# Nanobody swaps against a bacterial DUF4440 domain-containing protein

Target sequence: MIAHSPEHAVELLDRAFNERDIDTVMSFYEDTAVVVTEPGKAVCGRAQLLEFFERAMKSGASATQLKSRVFEADGIALFLSRWTLEYKESNGEVATRQLVATTVFRKQPGGGWKVLIDNSLGPLVLDA

Starting nanobody, numbered sequentially like the target: EVQLVESGGGLVQAGGSLRLSCVASGITYDLYFMAWYRQPPGNERDWVATIYDDDTNYADSVKGRFTVSRDNAKNTLYLQMNSLEPEDTATYYCWDFRDGIWGQGTLVTVSS

The two are predicted to dock like this:
Amino acid sequence: MIAHSPEHAVELLDRAFNERDIDTVMSFYEDTAVVVTEPGKAVCGRAQLLEFFERAMKSGASATQLKSRVFEADGIALFLSRWTLEYKESNGEVATRQLVATTVFRKQPGGGWKVLIDNSLGPLVLDA
Amino acid sequence: EVQLVESGGGLVQAGGSLRLSCVASGITYDLYFMAWYRQPPGNERDWVATIYDDDTNYADSVKGRFTVSRDNAKNTLYLQMNSLEPEDTATYYCWDFRDGIWGQGTLVTVSS
């Protein structure tokens, strides 16, 4: 699957994640991509990324973008967004969390865009 | 207001065990996504362990020695620390994803 812009990549990613299409989600990440999972912790490598996304999907999490800005230079894009995570707690109630993401995309030789650094927690990482 | 309060720290000899508690007060939700961190003297806060739904994950340095667990009926997160080493000396903090908050910490000192 090919994303024509960083915004398009996020749209396709969110849709695939919300539809629990793990293969499509993974296809948008470079093999060396880094994903921030908690303040001060990140994972890298296909196996760790797969494990992370499988856990998030199992929890029933879904993602919605509210507002975004993209800055691009020399095939690298900085994507900033305010987004909402919904998930179910073990008592069955739906919880929501509004977050700021800072994500770096890299343009691929074939013209598509993939994630290089995924920091969905944004400035929260500074609190660790 | 929502607060996380750690307790159970203290002085222990190498090879010993401690159980830390993190009580969440003012919270009306499950402790779904929680983590333990530690800050050795003069250093940054390091990730130790995470509980996410029913899954747990650990830093390599503590695997097999530390166990994270929770009791939602008591709004409490636990860290069982076994086979303690001097390098485990740190202030231990719990972190809550839902509100993005940290506790004030509990000091663990492991003597040789």
């Amino acid at each position: 699957m090919i994303a024509h812009s960083p915004e398009h990549a996020v749209e396709l990613l969110d849709r695939a994640f919300n539809e629990r299409d793990i293969d499509t989600v993974m296809s948008f990440y470079e093999d060396t991509a880094v994903v921030v999972t908690e303040p001060g912790k990140a994972v890298c490598g296909r196996a760790q990324l797969l494990e992370f996304f499988e856990r998030a999907m199992k929890s029933g999490a879904s993602a919605t973008q509210l507002k975004s800005r993209v800055f691009e230079a020399d095939g690298i894009a900085l994507f900033l967004s305010r987004w909402t995570l919904e998930y179910k707690e073990s008592n069955g109630e739906v919880a929501t969390r509004q977050l700021v993401a800072t994500t770096v995309f890299r343009k691929q030789p074939g013209g598509g865009w993939k994630v290089l650094i995924d920091n969905s927690l944004g400035p929260l990482v500074l609190d660790a | 207001e929502v607060q996380l309060v750690e307790s159970g720290g203290g002085l222990v000899q190498a090879g010993g065990s401690l159980r830390l508690s993190c009580v969440a007060s003012g919270i009306t939700y499950d402790l779904y996504f929680m983590a333990w961190y530690r800050q050795p003297p003069g250093n940054e806060r390091d990730w130790v362990a995470t509980i996410y739904d029913d899954d747990t994950n650990y830093a390599d340095s503590v695997k097999g020695r530390f166990t994270v667990s929770r009791d939602n009926a008591k709004n409490t997160l636990y860290l069982q620390m076994n086979s303690l080493e001097p390098e485990d000396t740190a202030t231990y903090y719990c972190w809550d994803f839902r509100d993005g908050i940290w506790g004030q910490g509990t000091l663990v000192t492991v003597s040789s």

All structures and outcomes described here were predicted by computation, and none was measured in an experiment.

## CDR3 and its neighbouring loops

G100K was predicted to make the binder far less potent than the starting design, which served as the template. G100, in CDR3, had only grazed target R97, and the lysine candidate could not be placed reliably. A positive charge beside that arginine may have been unwelcome.

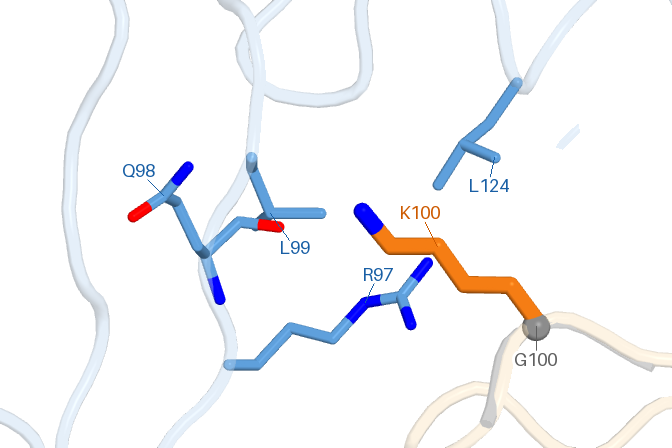
G100K laid onto the template's pose near target R97, L99 and L124, with the old side chain gray, the new one orange and target residues blue. These views use one predicted model apiece and draw its polar contacts as dashes; the text follows the consensus of the predictions, so the two can differ.

With N57W/R98M, the complex was expected to form much less readily. N57, in CDR2, had brushed target K41, while binder R98 had lain against target E89 and A95 and formed a salt bridge with E89. Methionine could not keep that bridge, but with no dependable structure, neither swap could be singled out.

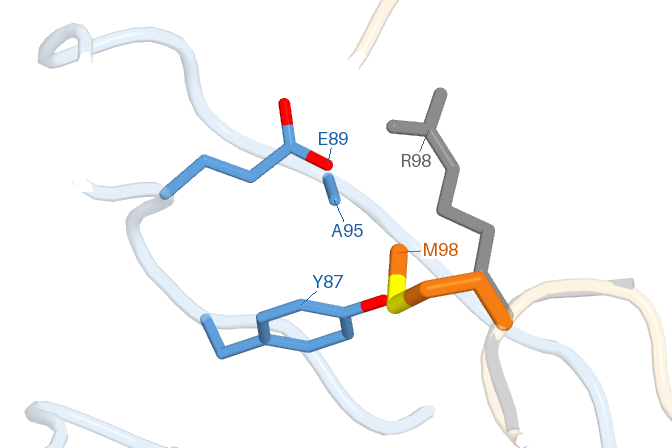
R98M laid onto the template's pose beside target Y87, E89 and A95.

For D55P/F97Y/D99N, the computed call on binding was strongly unfavorable. Binder D55, in CDR2, had rested on target R55, binder F97 on target L85, Y87, R97 and L99, and binder D99 lightly on target R97. The candidate's position was uncertain. Removing two acids near arginines and bringing a hydroxyl to a largely nonpolar patch were both plausible costs.

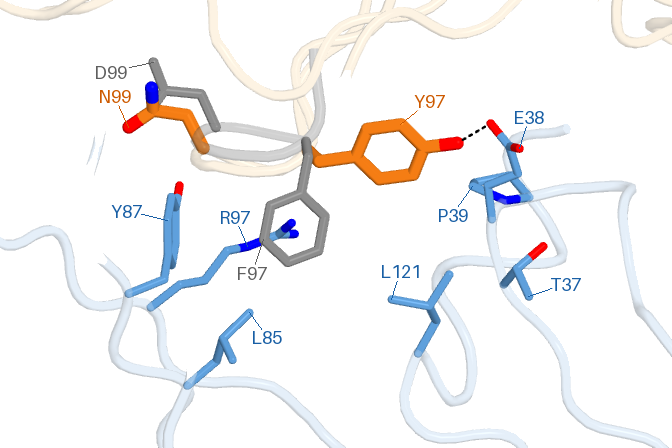
F97Y and D99N with target E38, L85, Y87, R97 and L121.

Y32S/F97I/D99P fell below the template in predicted binding. Y32, in CDR1, had packed against target S59 and Y87. The candidate gave up this ring and that of binder F97, and put a rigid proline in CDR3. Lost aromatic surface may have mattered, though the model offered no trustworthy arrangement to check.

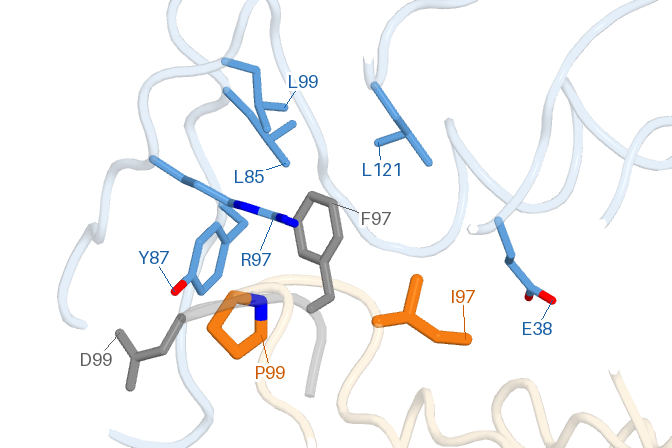
F97I and D99P with target L85, Y87, R97 and L99.

## CDR2 and the surface around target E38 and R55

The modelled consequence of T50R/Y52I/D99E was a gain in binding. In CDR2, R50 still packed on target E38 but lost the threonine's hydrogen bond and came near the like charge of target R55. Binder I52 gave up the tyrosine's hydrogen bond and packing with target S59 and just reached R55, while binder E99 stayed at the edge of target R97. Framework W47 gained packing and a hydrogen bond with target E38, and binder Y32 left S59.

Better engagement of E38 may have outweighed the losses, but no swap was tested alone. This candidate became the template.

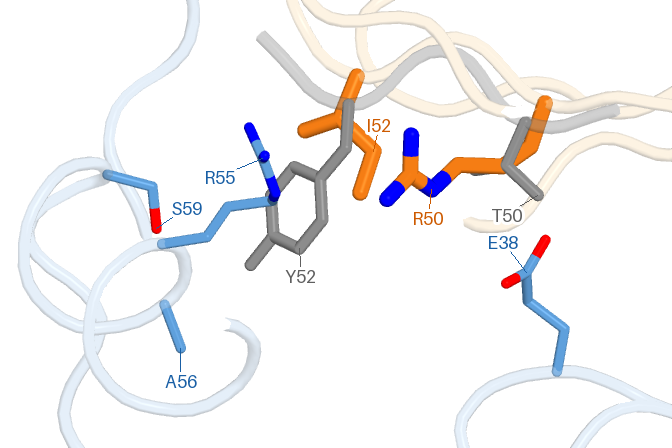
T50R and Y52I with target E38, R55 and S59.

Introducing D53G brought essentially no shift in predicted binding. This CDR2 aspartate had hydrogen-bonded to target S90, which glycine hardly reached, while the backbone of binder T56 gained a hydrogen bond to target R55. The S90 bond seemed dispensable or compensated, and the template kept D53.

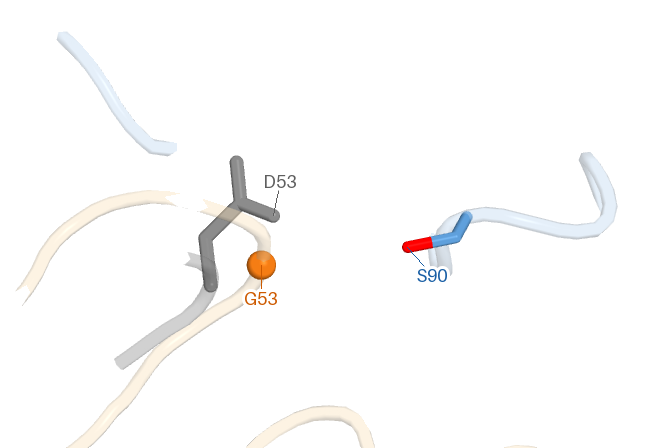
D53G beside target S90.

I52D was predicted to leave the binder far less potent. The aspartate turned a marginal contact with target R55 into a salt bridge, and binder Y32, W95 and F97 gained packing. However, CDR1 lost contacts with target N91 and E89. The contacts did not clearly explain so large a drop, although stripping water from an acid can cost more than a salt bridge repays.

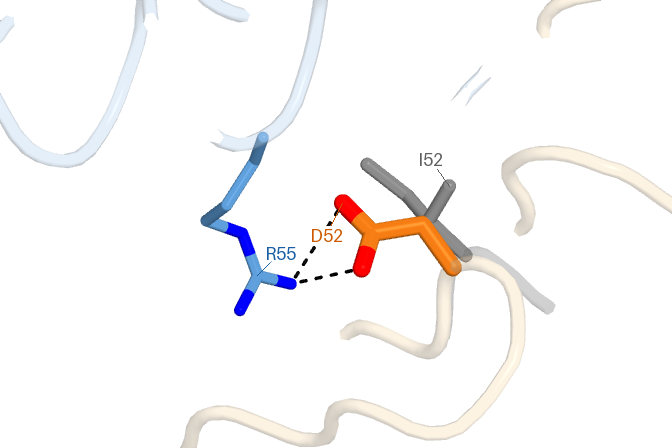
I52D beside target R55.

With D53Y, the complex was expected to form far less readily. The aspartate had bonded to target S90, and the tyrosine candidate had no well-defined placement. Since glycine had been tolerated, the ring's bulk seemed a likelier cause than the missing bond.

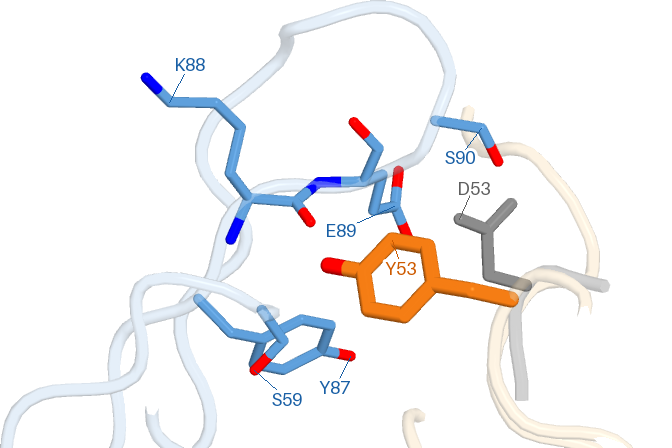
D53Y laid onto the template's pose near target S59, Y87, E89 and S90.

## The target's nonpolar patches

R98F/G100L received a favorable computed call for binding. In CDR3, F98 gave up the arginine's salt bridge with target E89 and contact with A95, instead packing on target Y87 and making a backbone hydrogen bond to target R97. L100 reached target L99 and L124, which glycine had left uncovered.

The binder also shifted on the target. In CDR1, T28 engaged target E89 and S90, while D30 left target N91 and Y32 left target Y87. Covering nonpolar surface probably helped, and both swaps entered the template.

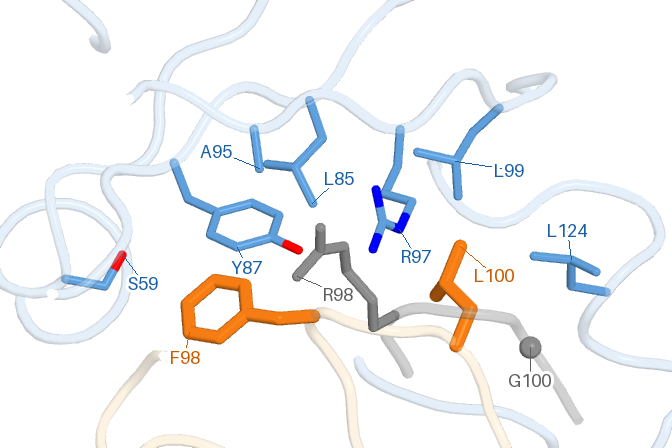
R98F and G100L with target L85, Y87, R97, L99 and L124.

I52E landed far below the new template in predicted binding. After the shift, binder I52 had packed on target F52 and R55; with glutamate, the docking became unreliable. Both acids tried here had now fared badly, suggesting that the site preferred an uncharged side chain despite the nearby arginine.

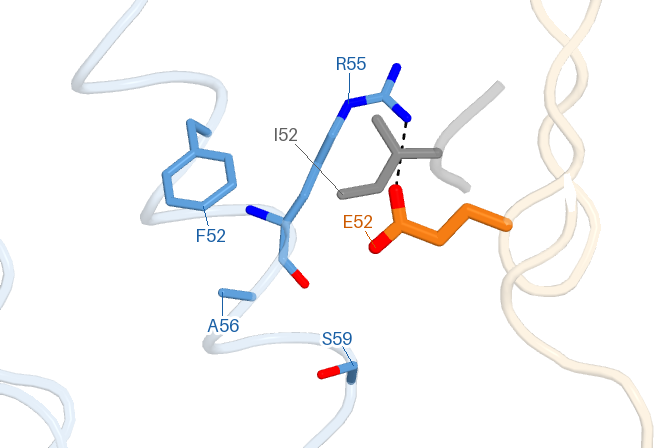
I52E with target F52, R55 and S59.

F33Y/F98Y produced a large loss in modelled binding. F33, in CDR1, had sat against target T37, E38 and F52, and binder F98 against target Y87. Each swap added only a hydroxyl, yet no convincing complex emerged. At least one site may have lacked room or a bonding partner for it.

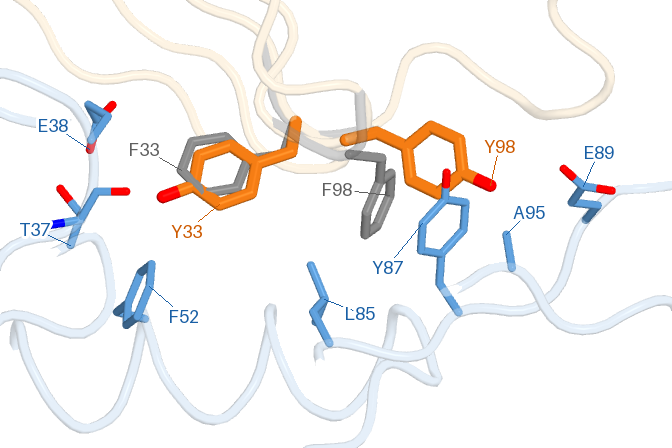
F33Y and F98Y laid onto the template's pose near target T37, E38, F52, L85 and Y87.

Introducing Y29F/F33N/E99W brought a steep decline in predicted binding. Y29, in CDR1, had packed on target Y87, and binder E99 had by then acquired a hydrogen bond to Y87 and a salt bridge with target R97. Tryptophan could not supply that bridge, nor asparagine the broad packing of binder F33. The structure was too uncertain to apportion the cost.

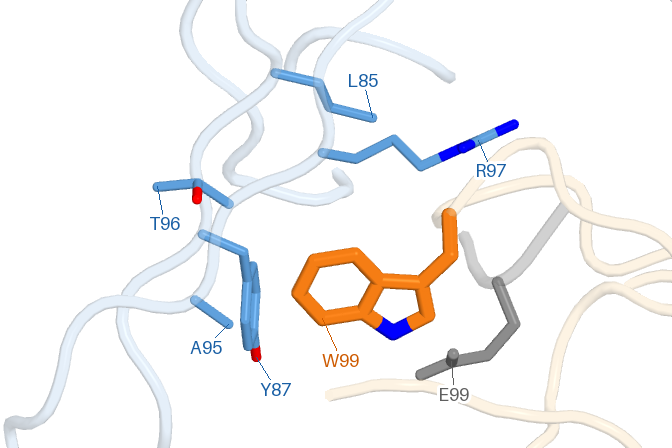
E99W with target L85, Y87 and R97.

## CDR3 and CDR1 around target L85 and Y87

The reversion F98R was predicted to make the binder less potent. Arginine restored the salt bridge with target E89 and kept the backbone bond to target R97, but lost the packing on target Y87. Binder Y29 also left Y87, and binder T28 lost some of its hold on target E89 and S90. This single swap indicated that, with L100 present, the ring was worth more than the salt bridge.

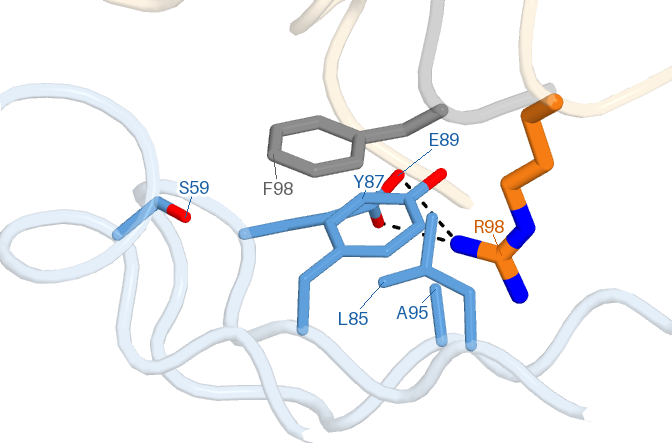
F98R with target L85, Y87 and E89.

With F97L, the complex was expected to form much less readily. Binder F97 had packed on target L85, whereas leucine only skimmed L85 and L121. Binder T28 lost its contacts with target E89 and S90, although binder D30 gained a hydrogen bond to S90. A smaller nonpolar group apparently could not replace the ring, which may also have steadied the binder's orientation.

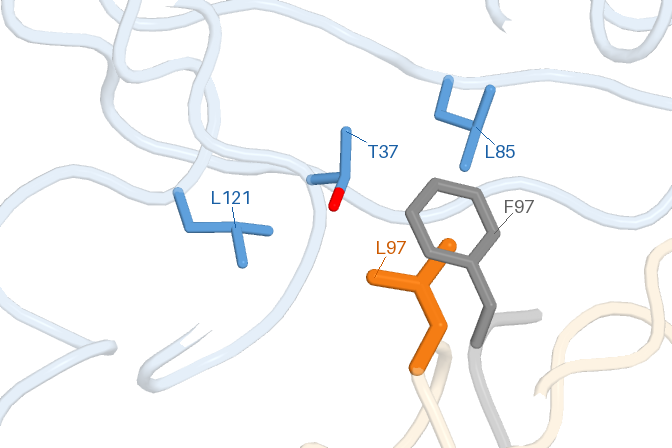
F97L with target T37, L85 and L121.

For Y29R, the computed call on binding was favorable. Arginine packed on target Y87 as tyrosine had, and its flat, charged end is well suited to aromatic faces. Framework R45 gained a hydrogen bond to the backbone of target D127, while binder T28 stopped packing on target E89. These small differences left the gain largely unexplained. R29 joined the template.

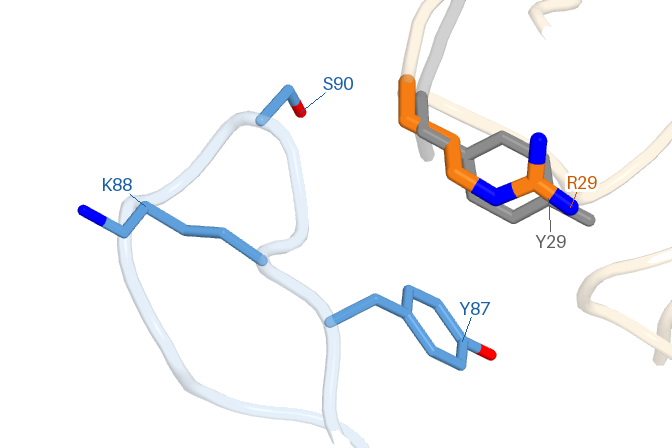
Y29R with target Y87, K88 and S90.

Y32P/D53N dropped far below the template in predicted binding. Binder Y32 had packed on target R55 and S59 and hydrogen-bonded to the R55 backbone; proline kept only the S59 contact. Binder D53 had come to form a salt bridge with target K58, which neutral asparagine merely brushed. The bond from binder R45 to target D127 also disappeared. Either swap could have loosened the hold on this target helix.

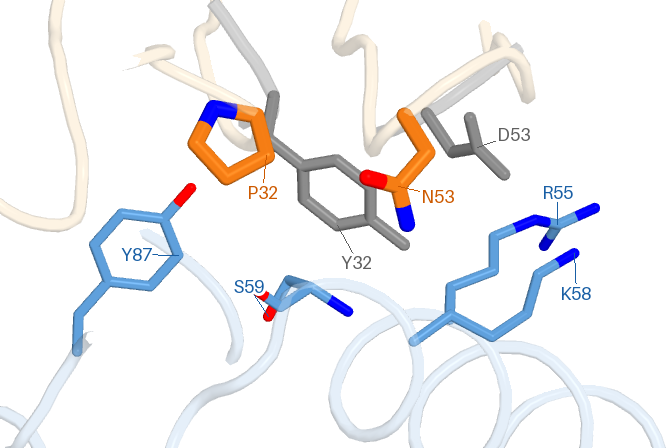
Y32P and D53N with target R55, K58, S59 and Y87.

## What the predictions favor

The best design carried Y29R/T50R/Y52I/R98F/D99E/G100L. It was predicted to bind far better than the start, with a confidently modelled interface.

Final sequence: EVQLVESGGGLVQAGGSLRLSCVASGITRDLYFMAWYRQPPGNERDWVARIIDDDTNYADSVKGRFTVSRDNAKNTLYLQMNSLEPEDTATYYCWDFFELIWGQGTLVTVSS

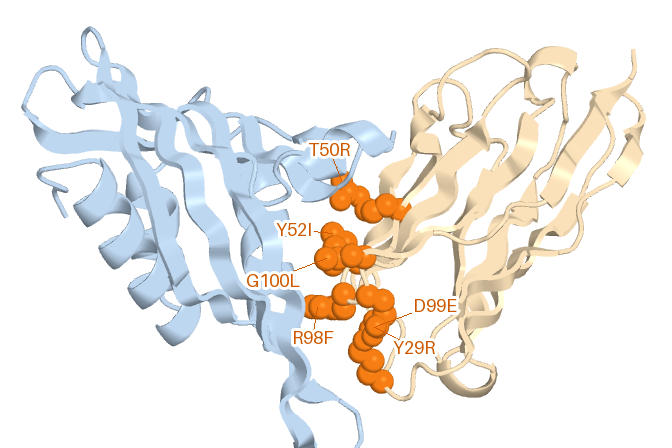
The whole final complex, with the target pale blue, the binder pale orange and side chains that differ from the start as orange spheres.

The predictions favored a nonpolar CDR3 on the target's strands: phenylalanine at binder 97 against target L85, another at 98 against target S59, L85 and Y87, and leucine at 100 across target R97, L99 and L124. Single swaps supported both phenylalanines, while the leucine was introduced only alongside F98. Binder R29 added its own packing on target Y87.

On the helical side, the favored design placed binder F33 and I52 against target F52, and binder Y32 along target R55 and S59. Salt bridges joined binder R50, D53 and E99 to target E38, K58 and R97, respectively, though their separate worth in this pose was not established. Framework Y37, R45, W47 and W102, with CDR3 W95, covered target E38, P39, K41, D127 and A128 and were never varied.

The predictions argued against acids at binder 52, leucine at 97, a return to arginine at 98 and, in the earlier pose, tyrosine at 53 or lysine at 100. Added hydroxyls on the interface phenylalanines and prolines in the loops appeared only in combined swaps, all predicted to weaken binding. At binder 52 and 98, uncharged packing was favored even where a salt bridge was within reach.